Binder variants against a MoaD/ThiS family protein

The target was a MoaD/ThiS family protein from Rhodospirillales.

Target sequence: MPATSRIRWYPPLDSVKGRETELVLEAPILMGELLKRFCREDAALQRFIPAGMENGDVAGFMVLQGETLLRPTDTVEPGANLDILSAIDGG

Starting minibinder sequence: SEEVIVRVVKPEFLEEAKEFIRGMYRSKIRRIARELGISEKEVERLLDKEIERFLRLVLNHKPYSKSLDEIFEAVRNKYKEKYGQ

In silico complex, binder last:
Amino acid sequence: MPATSRIRWYPPLDSVKGRETELVLEAPILMGELLKRFCREDAALQRFIPAGMENGDVAGFMVLQGETLLRPTDTVEPGANLDILSAIDGG
Amino acid sequence: SEEVIVRVVKPEFLEEAKEFIRGMYRSKIRRIARELGISEKEVERLLDKEIERFLRLVLNHKPYSKSLDEIFEAVRNKYKEKYGQ
Repeated sequence: MPATSRIRWYPPLDSVKGRETELVLEAPILMGELLKRFCREDAALQRFIPAGMENGDVAGFMVLQGETLLRPTDTVEPGANLDILSAIDGG
Repeated sequence: SEEVIVRVVKPEFLEEAKEFIRGMYRSKIRRIARELGISEKEVERLLDKEIERFLRLVLNHKPYSKSLDEIFEAVRNKYKEKYGQ
């Protein structure tokens, strides 16, 4: 079932995306695929991706769903709310 | 209400998240350790409380204007006078 997920972006990502964006998910998606989708849709996010992102590695991003740290192979359900942080290029 | 409002962060989550953050920042931790003349493990201990404070702000949906990199830099600067001479 399609549902709206809310994404909170933490500094420095909020300078690109703002503090919060909404996303309608049509179906469950792997967290790694979701991040790749974000980076395709918003090229400014690409500076936070290490060279290995194309291989499903999301080492430049930390994605939380509540008190769960998501791995690239974890599924994000429609309507899930996420907090996204980056360790890359904070300065 | 249907959810716990206290916003207690589970210890196992904190340890997992801290380990993830340490991995993302391994190069910076190593650099700080070199600059301060202390072990990487000691740098990790100095960062623990600040990382936990940051995570609690995230989980409680509190406003936060500093990046993790700025938190690391603040720790470096705070202890530079104590160790960096």

All structures and binding effects described here were computed, not measured.

Round 1 made the swap Y25W in the binder's first helix and was predicted to weaken binding greatly. Y25 had rested against target A87 and hydrogen-bonded to its backbone. The variant could not be placed reliably, perhaps because tryptophan is bulkier and lacks the hydroxyl. The starting design remained the incumbent, the best so far and the base for further swaps.

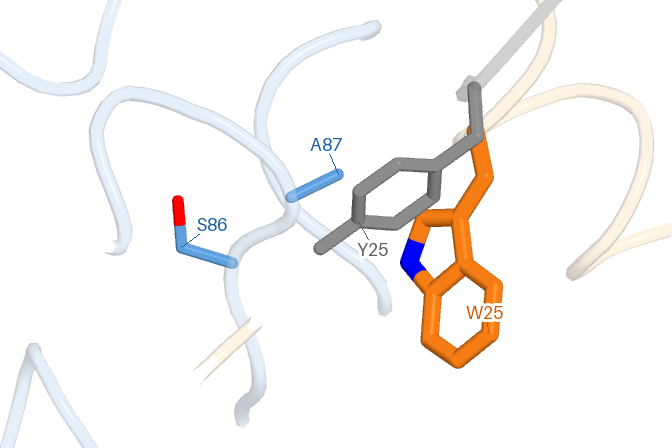
Y25W overlaid on the earlier pose, with the old side chain gray, the new one orange, and target S86 and A87 blue. These views use one predicted model apiece and draw its polar contacts as dashes; the text follows the consensus of the predictions, so the two can differ.

Round 2 combined M24R and H61N and was predicted to bind far worse. Binder M24 had touched target M62 and A87, while loop residue H61 had leaned on target R8 and hydrogen-bonded to it. No dependable complex emerged, and either swap could have been responsible.

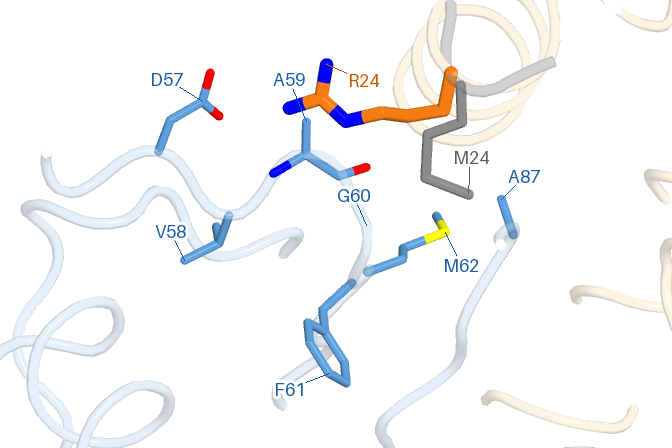
M24R overlaid on the earlier pose near target A59, M62 and A87.

In round 3, I21M was predicted to weaken binding sharply. I21, in the binder's first helix, had sat against target M62. Methionine is also hydrophobic, yet the pose became uncertain, suggesting that isoleucine's compact, branched shape mattered.

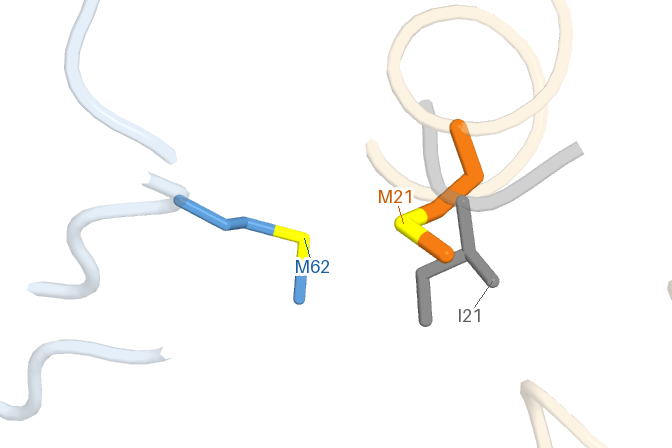
I21M beside target M62.

Next door, F20I in round 4 was predicted to bind much worse. The binder's ring had covered target M62 and L69. Isoleucine probably could not span that hydrophobic patch, though there was no trustworthy pose to confirm this.

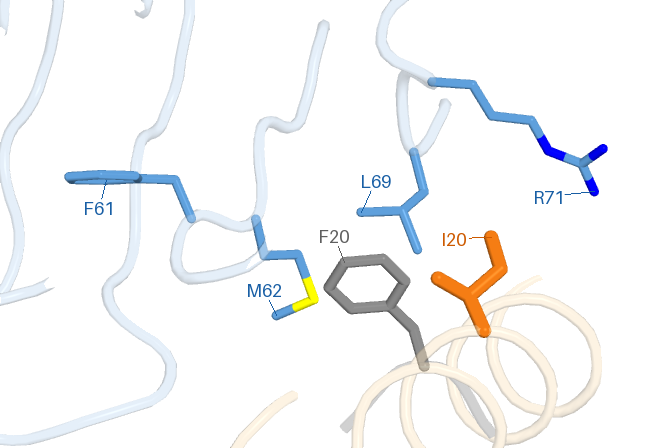
F20I with target F61, M62, L69 and R71.

Round 5 put Y64P in a binder loop and was predicted to strengthen binding. Tyrosine had only grazed target P11, whereas proline nestled against target Y10 and P11. Binder V58 also gained contact with target L85, and binder P63 with target R19. A smaller nonpolar residue may have let the loop sit closer. This variant became the incumbent.

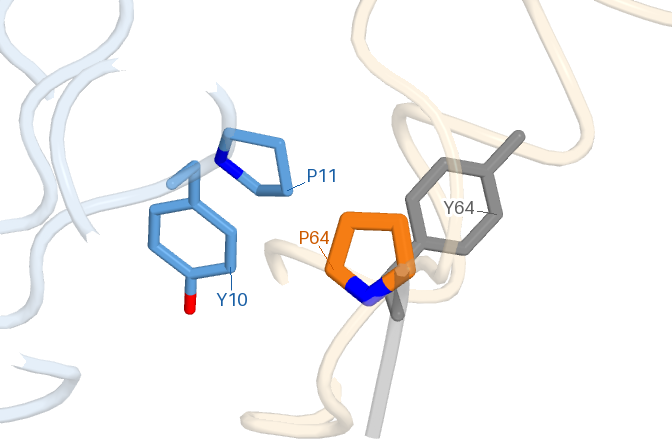
Y64P beside target Y10 and P11.

With K10R and H61Q, round 6 was predicted to bind far worse. Binder K10 had used its backbone to hydrogen-bond to target E67, something arginine could also do. Disturbing the contact between binder H61 and target R8 therefore seemed the likelier cause, but the swaps were not separated and the pose was unresolved.

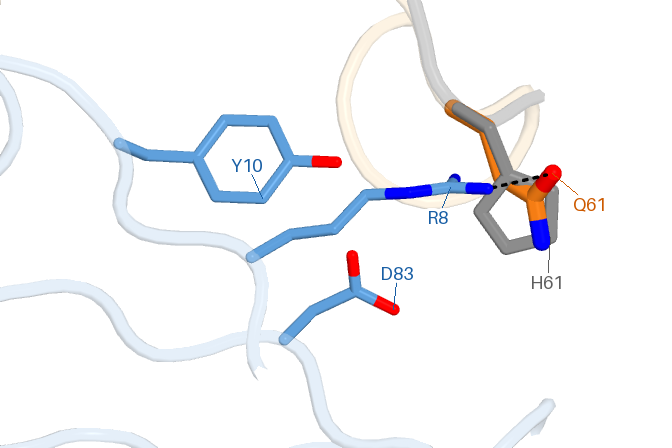
H61Q with target R8, Y10 and D83.

Round 7 paired F13S with K28Q, both in the first helix, and was predicted to weaken binding severely. Binder F13 had lain across target E67, T68 and L69, while K28 had no consistent partner. Losing the ring plausibly explained why no convincing complex formed, although K28Q could have contributed.

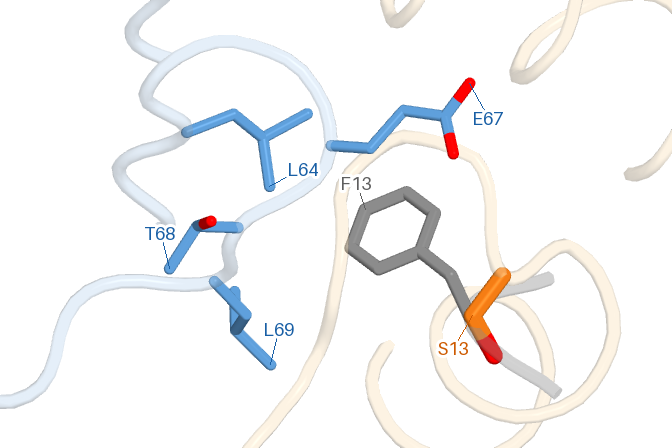
F13S overlaid on the earlier pose near target E67, T68 and L69.

F54W, in the second helix, was predicted to bind worse in round 8. Phenylalanine had packed against target L85, but tryptophan only brushed target S86 and A87. The binder shifted, perhaps to accommodate the larger ring. Its R7 gained a salt bridge to target D83, but its F13 lost target E67 and T68, and its F20 lost target L69.

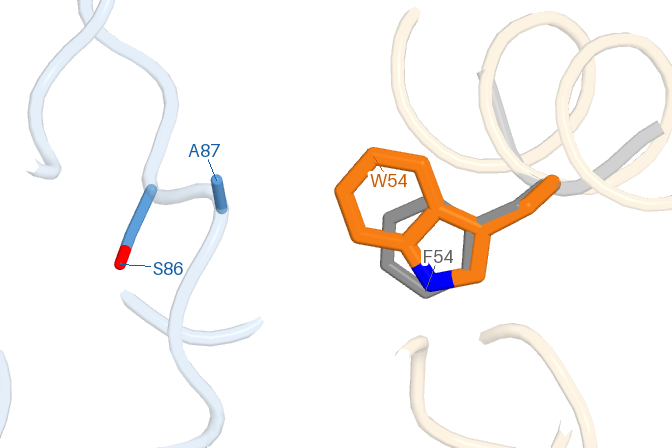
F54W near target S86 and A87, with the old binder overlaid on the new pose.

Round 9 introduced A17L in the first helix and was predicted to bind better. Alanine had scarcely reached target M62, whereas leucine met target M62, L64 and L69. Filling this hydrophobic space apparently outweighed a lost contact between binder V58 and target D83. A17L joined Y64P in the incumbent.

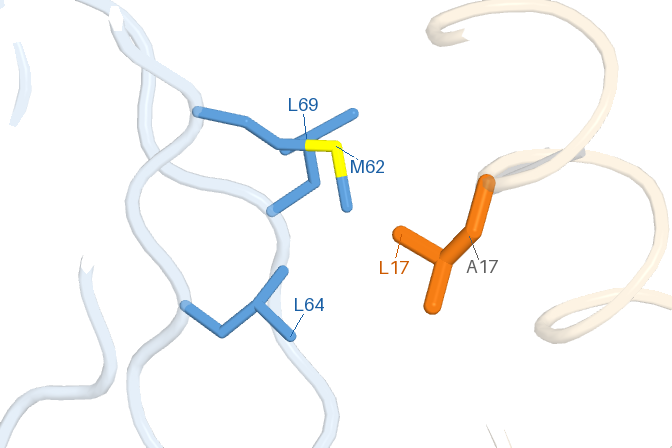
A17L with target M62, L64 and L69.

In round 10, F13S alone was predicted to weaken binding greatly. The binder's ring had rested on target E67 and T68, and serine left the pose undetermined. The swap was thus damaging without K28Q, probably because so small a side chain covers little of that target loop.

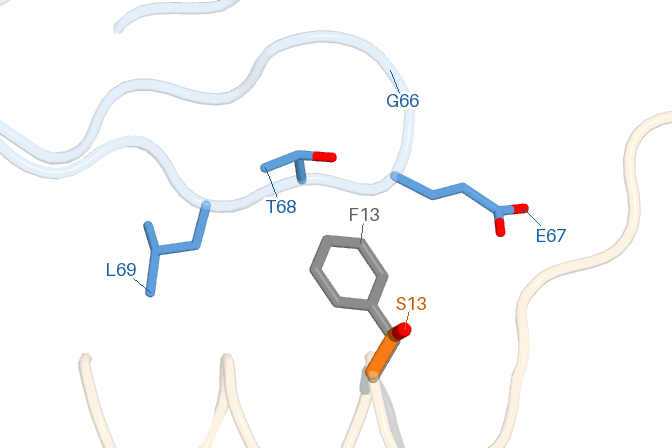
F13S overlaid on the earlier pose beside target G66, E67, T68 and L69.

Round 11 tried L55N in the second helix, which was predicted to bind far worse. Leucine had made only glancing contact with target M62, so the contacts did not explain the loss of a reliable pose. Polar asparagine, a poor helix former, may have unsettled the binder's own fold.

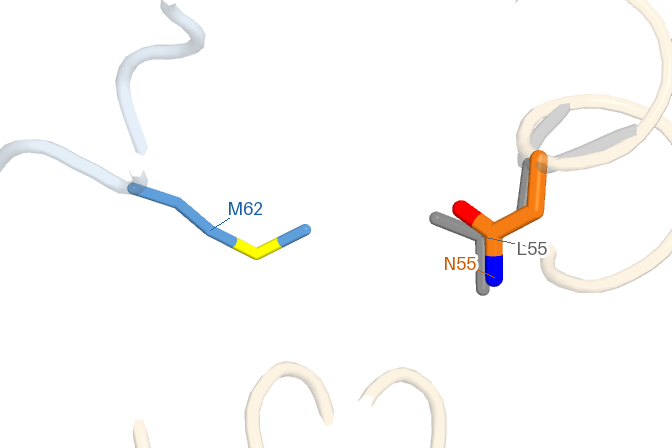
L55N overlaid on the earlier pose near target M62.

Together, M24Q and P64I were predicted to strengthen binding in round 12. Glutamine gave up methionine's packing against target M62 but stayed against target A87 and hydrogen-bonded to the backbone of target A59 and A87. An amide suits such exposed loop backbone. Isoleucine kept proline's contacts with target Y10 and P11, while binder Y25 now reached target I88 and D89. Neither swap could be credited alone, and both entered the incumbent alongside A17L.

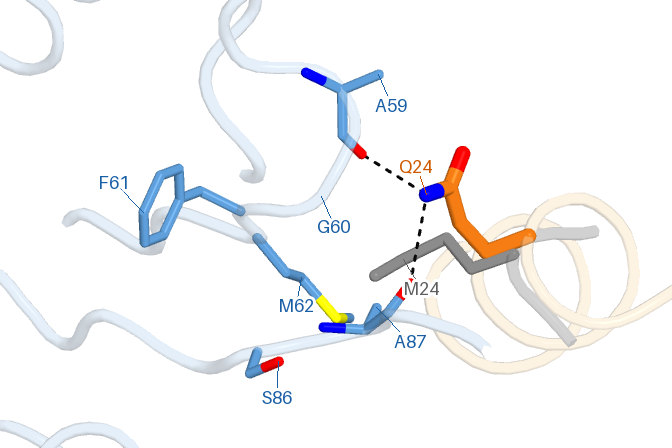
M24Q with target A59, M62 and A87.

Round 13, with K28N and S65M, was predicted to bind worse. In the incumbent, binder K28 and R31 formed salt bridges with target D89. These disappeared, and hydrogen bonds to that aspartate from binder N28 and S27 apparently did not compensate. Binder position 65 only skimmed target P11 before, and target P11 and R19 afterward.

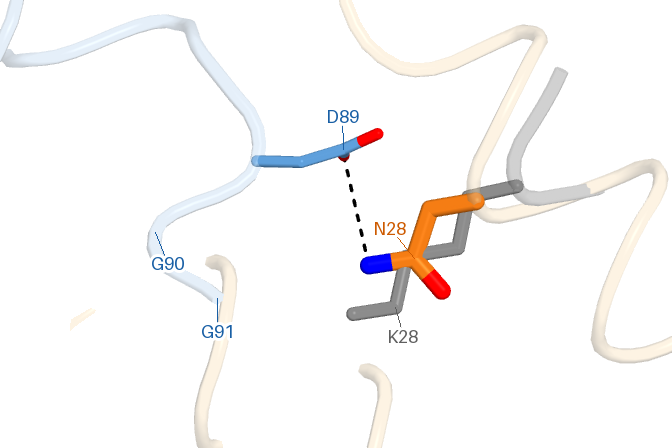
K28N beside target D89, G90 and G91.

In round 14, Y25Q was predicted to weaken binding. Tyrosine had lain along target A87, I88 and D89 and hydrogen-bonded to the I88 backbone. Glutamine bonded to the backbone of target A87 but offered no such packing, suggesting that the ring mattered. Binder Q24 and D69 also lost their bonds to the backbone of target A87 and G90, respectively.

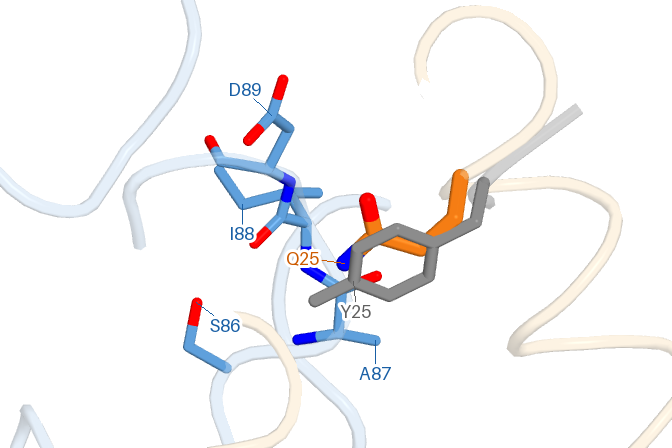
Y25Q with target S86, A87, I88 and D89.

Round 15 made Q24K and was predicted to bind much worse. Glutamine had linked the backbone of target A59 and A87, and lysine yielded no credible pose. An amide can both donate and accept hydrogen bonds, whereas lysine only donates and carries a charge that may have been costly to bury.

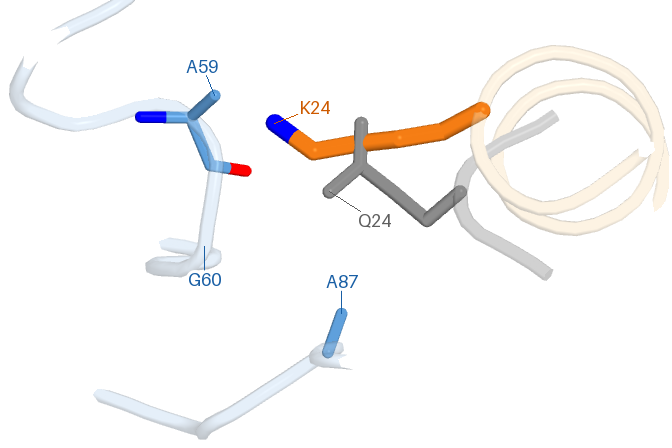
Q24K overlaid on the earlier pose near target A59, G60 and A87.

K28N by itself was predicted to weaken binding in round 16. Asparagine merely brushed target G90 and G91, and the salt bridges from binder K28 and R31 to target D89 vanished again. Binder S27 gained a hydrogen bond to that aspartate, and binder D69 no longer crowded it with a like charge, but the positive partners seemed to matter more.

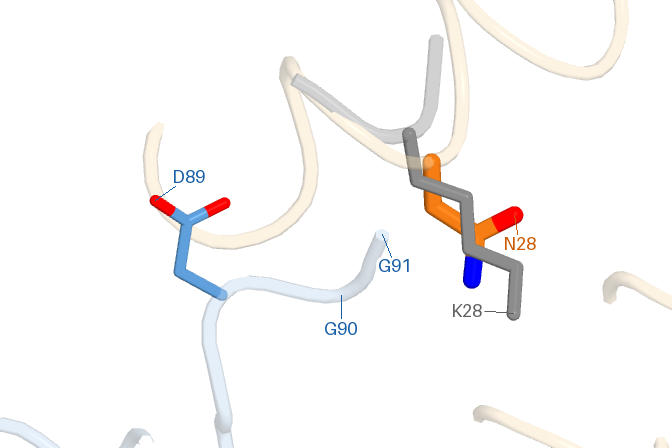
K28N with target D89, G90 and G91.

Round 17 applied F13S to the current incumbent and was predicted to bind worse. Serine hardly reached target E67, where the ring had covered target E67 and T68, and binder L68 lost contact with target A87. The penalty was smaller than in round 10, possibly because contacts near the target's tail now helped hold the pose.

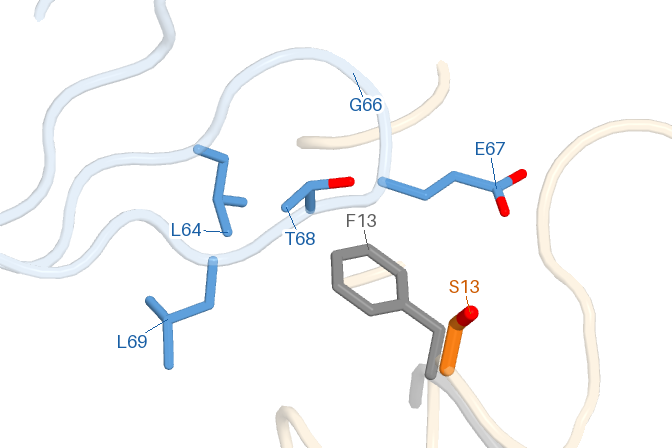
F13S near target L64, E67, T68 and L69.

F13A, in round 18, was also predicted to weaken binding. Alanine likewise only grazed target E67, and new contacts from binder V58 to target D83 and binder L59 to target E67 did not make up the difference. This pointed to the missing ring, more than serine's polarity, as the problem.

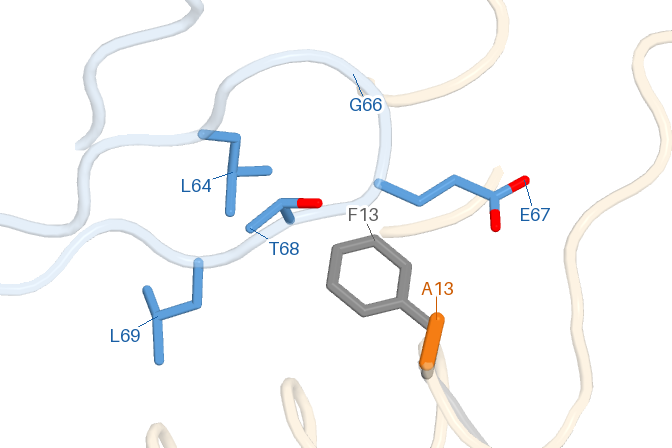
F13A near target L64, E67, T68 and L69.

Round 19 combined the loop swaps H61W and S67M and was predicted to bind far worse. Binder H61 had engaged target R8, and binder S67 had sat against target P11. Either larger side chain might have crowded the interface, but without a reliable pose the cause stayed open.

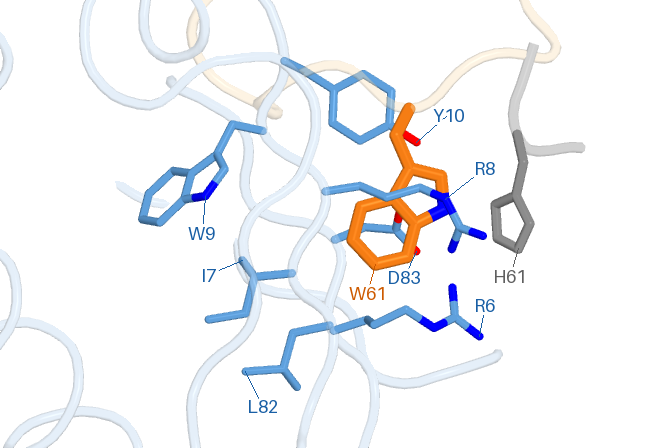
H61W overlaid on the earlier pose near target R8, Y10 and D83.

The best design overall came from round 12. It carried A17L, M24Q and Y64I relative to the start and was predicted to bind far better than that design.

Final sequence: SEEVIVRVVKPEFLEELKEFIRGQYRSKIRRIARELGISEKEVERLLDKEIERFLRLVLNHKPISKSLDEIFEAVRNKYKEKYGQ

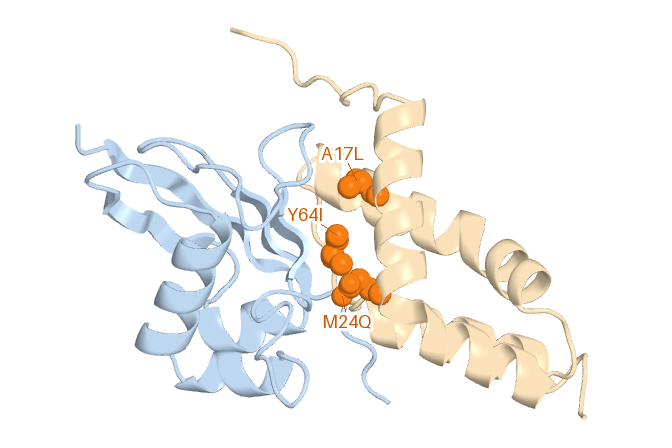
The final complex, with the target pale blue, the binder pale orange and the side chains changed by A17L, M24Q and Y64I as orange spheres.

The predictions favored a closely fitted hydrophobic face on the binder's first helix: an aromatic F13 over target E67 and T68, and L17, F20 and I21 on the patch formed by target M62, L64 and L69. Farther along, they favored a neutral amide at binder position 24 for the target backbone, tyrosine at 25 along target A87 to D89, and a positive K28, accompanied by R31, facing target D89. Binder F54 and V58 covered target L85, and proline or isoleucine at binder position 64 suited target Y10 and P11. Binder H61 seemed worth keeping against target R8, although it was never changed alone.

In the binder, the predictions disfavored small residues at 13, tryptophan at 25 or 54, glutamine at 25, positive charge at 24, and asparagine at 28 or 55. Even F20I and I21M were predicted to weaken binding greatly, suggesting that this target needs matching shape as well as hydrophobicity.